# Mutating a nanobody strand against the fimbrial protein PrsF

The site on PrsF, a minor fimbrial protein of Escherichia coli, posed a double chemical problem. Its strand edges offered backbone groups needing hydrogen-bond partners, while the groove between them was hydrophobic and rimmed with charges.

Target sequence: ADVQINIRGNVYIPPCTINNGQNIVVDFGNINPEHVDNSRGEVTKNISISCPYKSGSLWIKVTGNTMGVGQNNVLATNITHFGIALYQGKGMSTPLTLGNGSGNGYRVTAGLDTARSTFTFTSVPFRNGSGILNGGDFRTTASMSMIYN

Starting nanobody: QVQLVESGGGLVQPGGSLRLSCAASGFTFSDYRMNWVRQPPGKGLEWVSDISKDGSSTTYADSVEGRFTIIRDNDKKMVYLQMTSLKTEDTAVYYCARGTKGKNYVIFILGPGYEGQGTQVTVSS

Folding the sequences together gives this model.
């Protein structure tokens, strides 16, 4: 007797494993609000990545509450007019644009070290405009994922 | 390896209450600030609340202040989020997250299953 077999599946490109599976915490220490000039206090992280599939370009998607300023690379914090600007690589040359919404985010064009299987990014205290920055502690969150595609 | 297990979510009507729990392991719990964060459907992560190492200092996002209370129990290695006066806008997957020993930081959450799976809260009529 014949048996009809219906086969269904989805092609899935697995995302990269970032930072050995541990969330990334960027600590800014104490910050003097009067000294926030969108450059001081940068923190650079070099993190491991493990990508089971490495064809095409590497994409990074960071999602979180955006301040909607700069080059759309600034995370909002609990402090009005104060956020954290993100950059690919060391320094402030290549924005890490927030990828809120759909898709794989943006292509990685700085900070990738293929020989060491690492990615470097930079986080910078950011003040929007000349408004008064209230003192106090700040925190914010974002998701981060990476995939070759 | 850090592990955080969230629970206590569910379906609730507007105005209702829920208490979320987070069981922590794999690190010296009392050395770290702890956080609740949430991800509404189709949106980015939103920081909700933070509690100091000894529980003496708490902070909240403006959208939840007065309605949510973060609590920790260092002996049991637990963090709780007591939510009251829930609104439909509170619908999200809630995650607890380990902070730093300091006060000023960003947490990048790497996706479901990394440090925790989250717990779904749905506020709906």
């Amino acid at each position: 007797a014949d048996v009809q077999i219906n086969i269904r599946g989805n092609v899935y490109i697995p995302p990269c494993t970032i930072n050995n599976g541990q969330n990334i915490v960027v600590d800014f220490g104490n910050i003097n609000p009067e000294h926030v000039d969108n450059s001081r206090g940068e923190v650079t992280k070099n993190i491991s990545i493990s990508c089971p599939y490495k064809s095409g370009s590497l994409w990074i998607k960071v999602t979180g509450n955006t301040m909607g300023v700069g080059q759309n690379n600034v995370l909002a914090t609990n402090i009005t007019h104060f956020g954290i600007a993100l950059y690919q690589g060391k320094g402030m040359s290549t924005p890490l644009t927030l990828g809120n919404g759909s898709g794989n985010g943006y292509r990685v064009t700085a900070g990738l070290d293929t020989a060491r299987s690492t990615f470097t990014f930079t986080s910078v205290p950011f003040r929007n405009g000349s408004g008064i920055l209230n003192g106090g502690d700040f925190r914010t969150t974002a998701s981060m994922s990476m995939i070759y595609n | 390896q850090v592990q955080l297990v969230e629970s206590g979510g569910g379906l609730v009507q507007p105005g209702g209450s829920l208490r979320l729990s987070c069981a922590a392991s794999g690190f010296t719990f009392s050395d770290y600030r702890m956080n609740w964060v949430r991800q509404p459907p189709g949106k980015g992560l939103e920081w909700v609340s933070d509690i100091s190492k000894d529980g003496s200092s708490t902070t909240y996002a403006d959208s939840v202040e007065g309605r949510f209370t973060i609590i920790r129990d260092n002996d049991k290695k637990m963090v709780y989020l007591q939510m009251t006066s829930l609104k439909t806008e509170d619908t999200a997957v809630y995650y607890c997250a380990r902070g730093t020993k300091g006060k000023n930081y960003v947490i990048f959450i790497l996706g479901p299953g990394y440090e925790g799976q989250g717990t779904q809260v749905t506020v709906s009529s």

Binder residues 104 to 110 lay in that groove, pairing with target I24 to F28 on one side and F138 to M144 on the other. Numbering is sequential along each chain, with no antibody scheme. All structures and outcomes here were computed, not measured. Each candidate was made from the parent sequence, the best design up to that point, and replaced it only if it ranked higher.

## I107M

On the matter of I107M, predicted binding was essentially unaffected. Methionine kept the backbone bonds to target T140 and A142 and reached N23, but that extra contact brought no evident benefit.

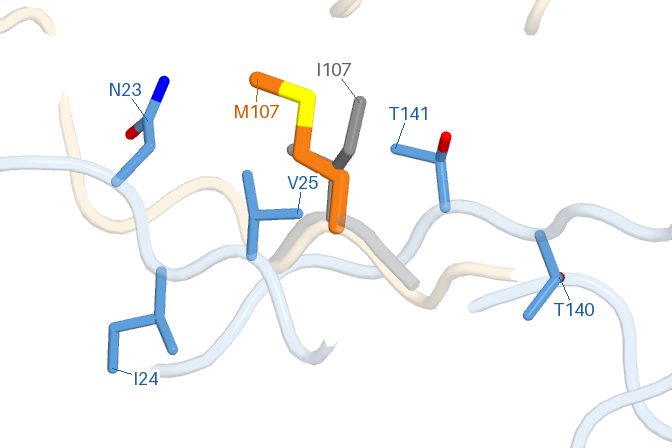
I107M, with the old side chain gray, the new one orange, and target residues including N23 and T140 blue. In every panel, a dashed line is a polar contact in that particular model; only those that persist from model to model count as bonds in the text.

## R33Y and I107F

With R33Y and I107F in place, predicted binding fell. Tyrosine removed a like charge beside target R139, and phenylalanine lay against target N23, V25 and T141. Binder V37 and L45 lost their contacts, perhaps displaced by the added bulk, though neither mutation could be blamed alone.

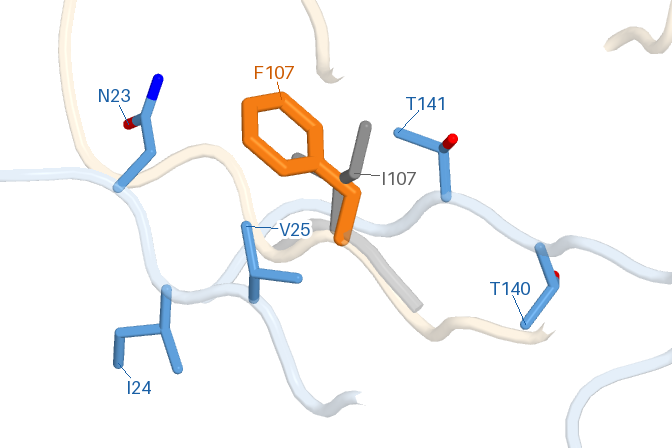
I107F beside target N23, V25 and T141.

## N104I

After N104I, the binder was expected to bind more loosely. Asparagine had hydrogen-bonded to the backbone of target G29 and F138. Isoleucine touched more of the surrounding loop but could not replace those bonds, which probably explained the loss.

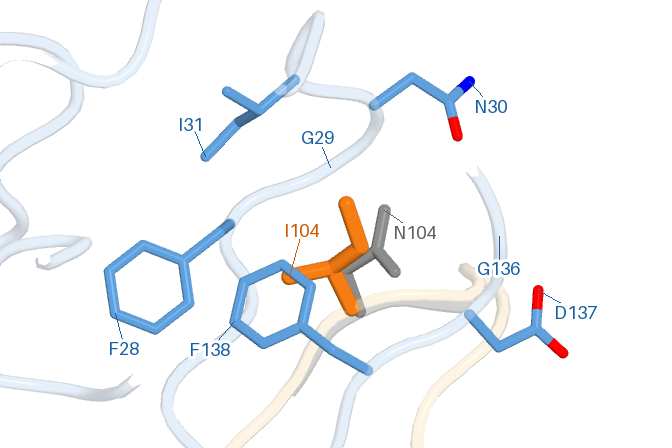
N104I beside target G29, I31 and F138.

## F108I

Bearing F108I, the binder was modelled as binding less strongly. Isoleucine retained target I24, F121 and M144 but no longer reached V26, L75, L86 or A142, apparently leaving a hydrophobic pocket underfilled.

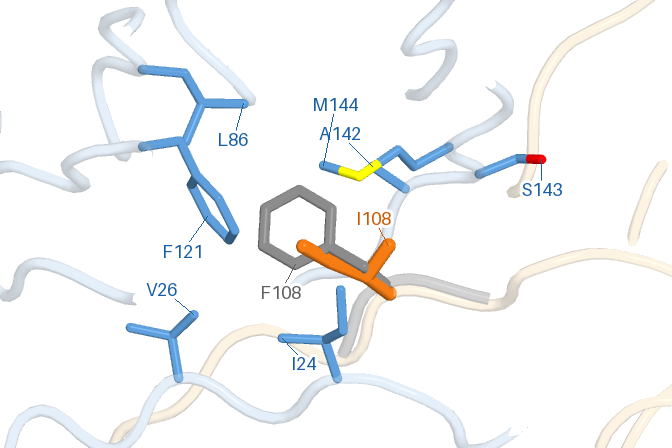
F108I among target I24, L86, F121 and M144.

## I109M

For I109M, predicted binding improved slightly, and the mutation was kept. Methionine preserved the pairing with target A142 and M144 and added contact with N23. Binder G111 gained a backbone bond to target M144, so an unbranched side chain may have helped the strand's end settle.

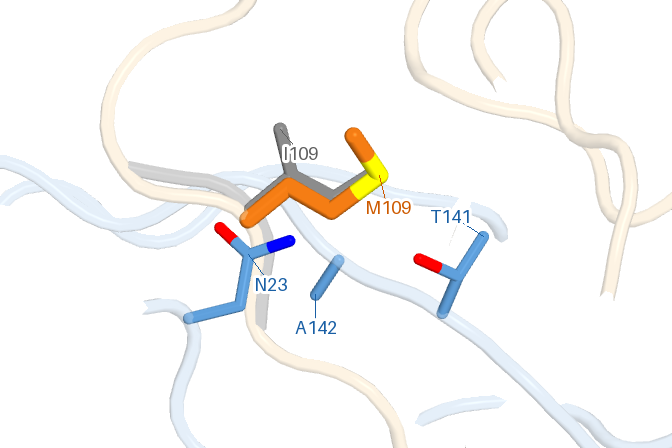
I109M beside target N23, T141 and A142.

## N104D

With N104D in place, computed binding fell. Aspartate still hydrogen-bonded to the target backbone, but it brought a negative charge near target D137. That repulsion plausibly outweighed its resemblance to asparagine.

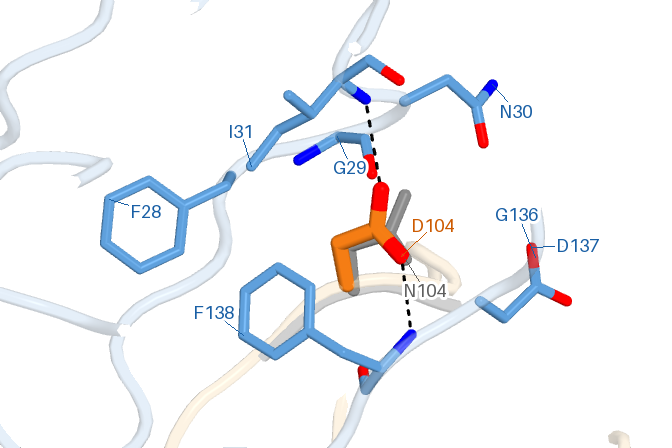
N104D beside target I31, D137 and F138.

## Y105W and F108W

After Y105W and F108W, the binder was predicted to bind far more loosely. W105 kept tyrosine's contacts, while W108 exchanged target V26 and L75 for V62 and S143. The larger ring may have fitted the pocket poorly, but the two effects were not separated.

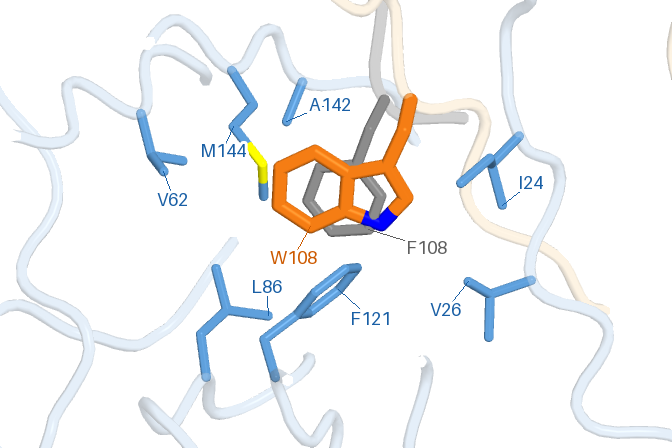
F108W among target V26, V62, L86 and F121.

## Y105E

Bearing Y105E, the binder was expected to bind far less strongly. Tyrosine had rested against target V25 and R139. Glutamate might have seemed a natural partner for that arginine, but the complex could not be modelled reliably, leaving no new contacts to interpret.

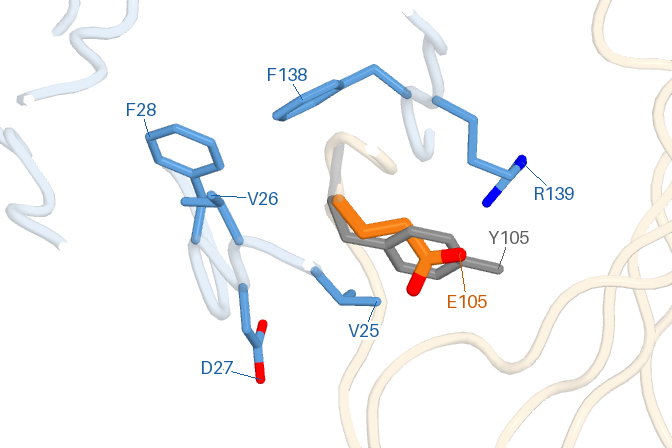
Y105E with target V25, D27 and R139.

## R33W and Y105R

As for R33W with Y105R, predicted binding suffered badly. The binder shifted, and R105 left target V25 and R139 for G29, N30 and a salt bridge with D137. W33 found no lasting partner. Together with the glutamate result, this suggested that charge was a poor substitute for the ring at 105.

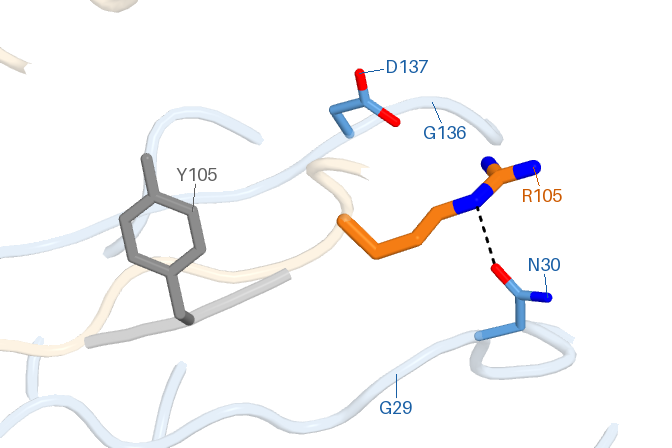
Y105R near target N30 and D137, with the old binder superimposed on the new pose.

## K103Y and F108W

With K103Y and F108W in place, modelled binding fell. Y103 met target D137 and R139 as lysine had, while W108 again lost target V26 and L75. The repetition cast suspicion on tryptophan, although it was not tested alone.

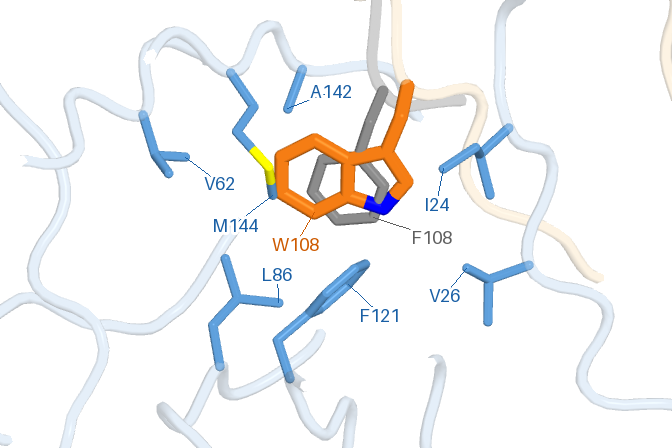
F108W among target I24, V26, V62 and M144.

## D31K and L110I

After D31K and L110I, the binder was predicted to bind tighter, and both entered the parent sequence. Isoleucine kept leucine's contacts with target I18, N23, I24 and M144 and added Q22. Position 31 made no persistent contact before or after. A better fit at 110 was plausible, but so was a longer-range charge effect.

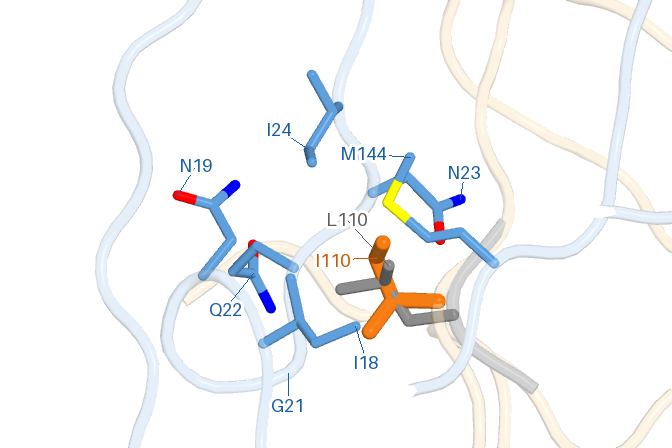
L110I beside target I18, Q22 and M144.

## K103Q and I107T

Bearing K103Q and I107T, the binder was computed to bind far less strongly. Backbone hydrogen bonds were lost from position 103 to target R139 and from 107 to target T141. Removing a positive charge near target D137, or making the strand more polar, could also have contributed.

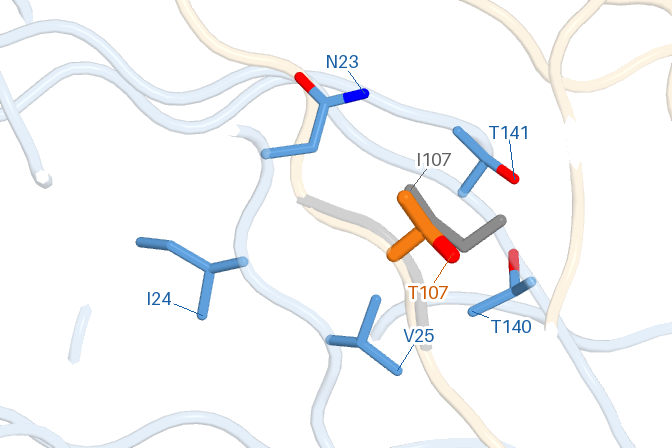
I107T beside target V25, T140 and T141.

## K101G and P112L

On the matter of K101G and P112L, predicted binding hardly moved. Neither residue at 101 engaged the target consistently, and leucine only grazed target P15, where proline had rested. Neither original side chain appeared essential.

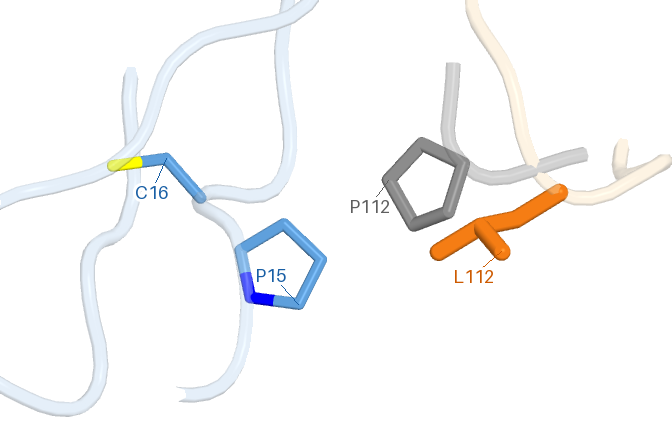
P112L beside target P15 and C16.

## T100S and P112L

With T100S and P112L in place, predicted binding rose, and both were carried forward. Serine gave up target V25 but kept the hydrogen bond to D27, which also gained one from the backbone of binder G102. Losing threonine's methyl may have let the loop settle there. L112 merely brushed target S143.

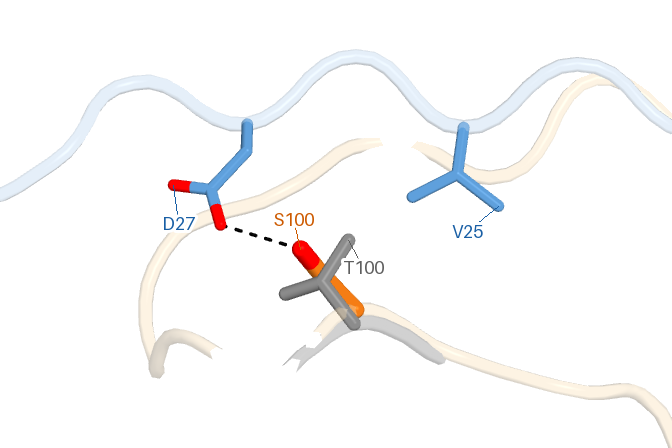
T100S beside target V25 and D27.

## G102Y and L112Q

After G102Y and L112Q, the binder was expected to bind much as before. Tyrosine traded glycine's backbone bond to target D27 for packing against it, possibly an even exchange. Glutamine lost only the marginal contact with target S143.

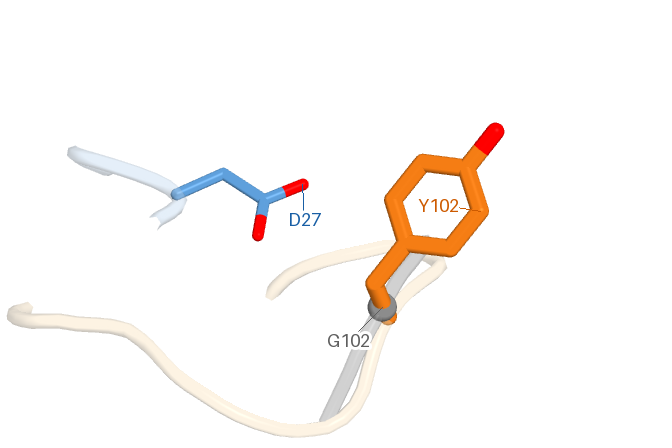
G102Y beside target D27.

## S100T

Bearing the S100T reversion, the binder was modelled as binding less strongly. Threonine regained target V25, but the bond from binder G102 to target D27 disappeared. This isolated serine's advantage and supported the idea that the methyl hindered the loop.

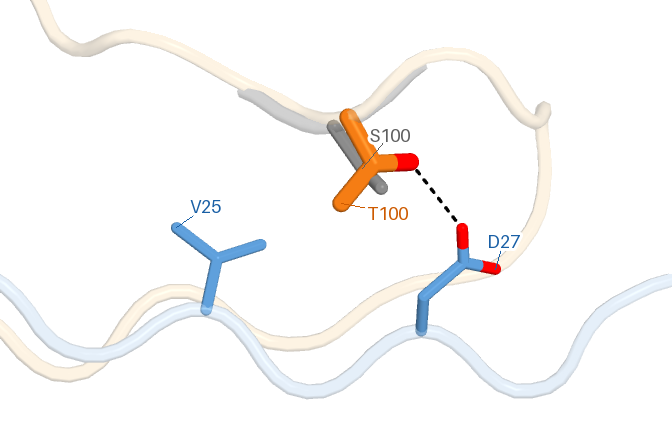
S100T beside target V25 and D27.

## M109A and I110G

For M109A with I110G, predicted binding was about unchanged. Glycine shed the packing against target I18, Q22, I24 and M144, yet both positions kept their backbone bonds. New contacts from binder Y114 to target T17 and I18 may have compensated, though the contacts did not fully explain this tolerance.

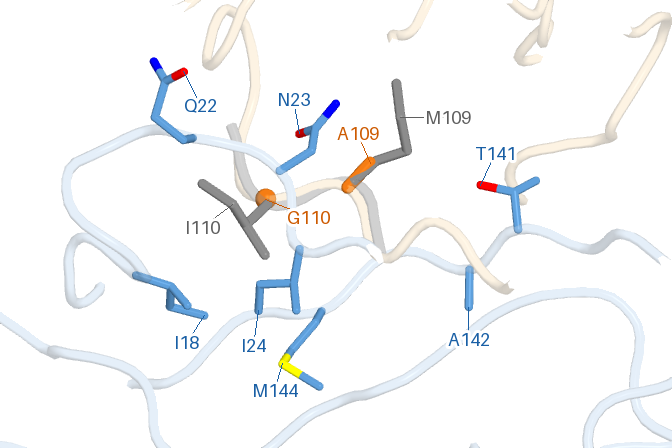
M109A and I110G near target I18, N23 and M144.

## K31D and R33Y

With K31D and R33Y in place, computed binding stayed level. Position 31 still had no regular partner, and tyrosine removed the like charge near target R139 while scarcely reaching it. Unless the effects cancelled, neither charge mattered much.

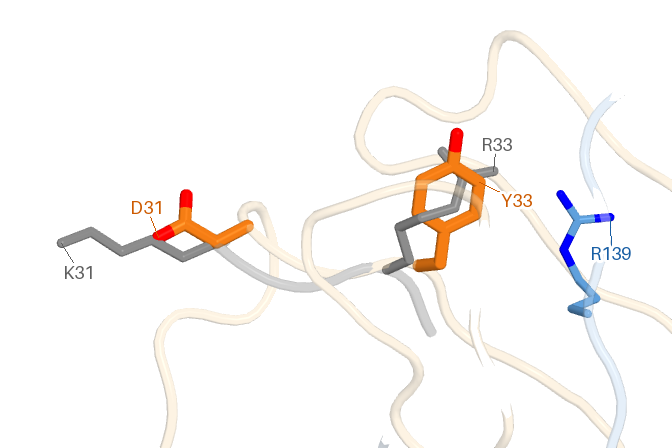
R33Y and K31D with target R139.

## N104Y and V106Y

After N104Y and V106Y, the binder was predicted to bind more loosely. Y106 reached beyond valine's partners, target I84 and T140, to V26, F28 and L75, and hydrogen-bonded to S123. However, Y104 lost asparagine's side-chain bonds, and binder Y105 lost its backbone pairing with target F138. The added bulk may have distorted the strand.

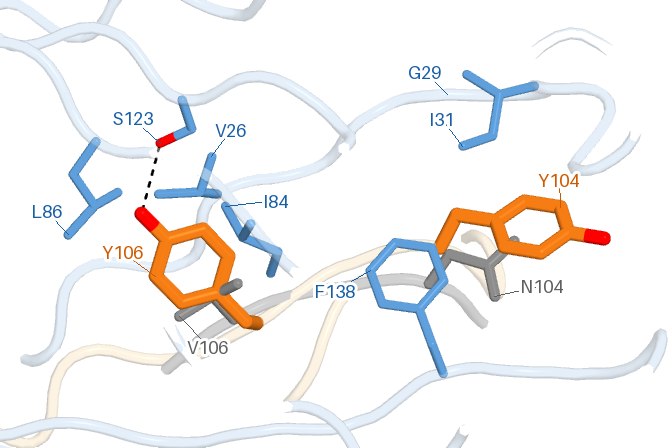
V106Y and N104Y among target I31, I84, S123 and F138.

## The final design and what PrsF asked of it

The best design was the candidate that introduced T100S and P112L, which also carried D31K, I109M and L110I. Its predicted binding was far better than that of the starting nanobody, and its interface was modelled with confidence.

Final sequence: QVQLVESGGGLVQPGGSLRLSCAASGFTFSKYRMNWVRQPPGKGLEWVSDISKDGSSTTYADSVEGRFTIIRDNDKKMVYLQMTSLKTEDTAVYYCARGSKGKNYVIFMIGLGYEGQGTQVTVSS

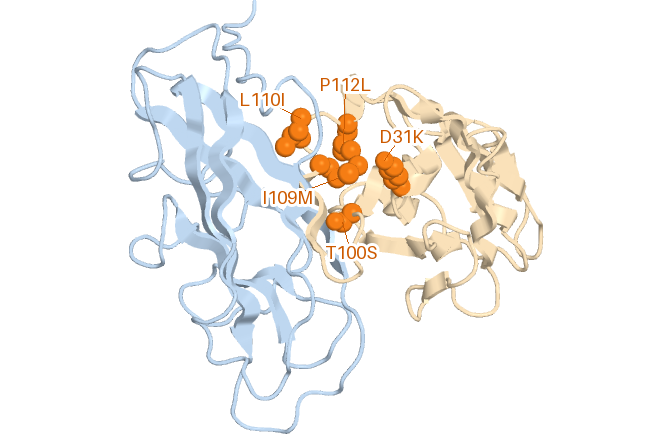
The final complex, with the target pale blue, the binder pale orange and side chains differing from the start as orange spheres.

The predictions favored a binder strand paired along both edges of the groove, with phenylalanine at 108 filling the pocket lined by target V26, L75, L86 and F121. They favored a neutral amide at binder 104 for the target's loop backbone, tyrosine at 105 against target V25 and R139, and serine over threonine at 100 beside target D27. Moderate hydrophobic side chains suited binder 106 and 107, and lysine remained at 103, although most evidence there came from paired mutations. Binder positions 109, 110 and 112 were more forgiving.

The changes to avoid, by these predictions, were charge at 105, an acid or hydrophobe at 104, a smaller side chain at 108, and probably added bulk at 106 to 108 in the form of new or larger rings. Extra contact seldom helped when it cost a hydrogen bond.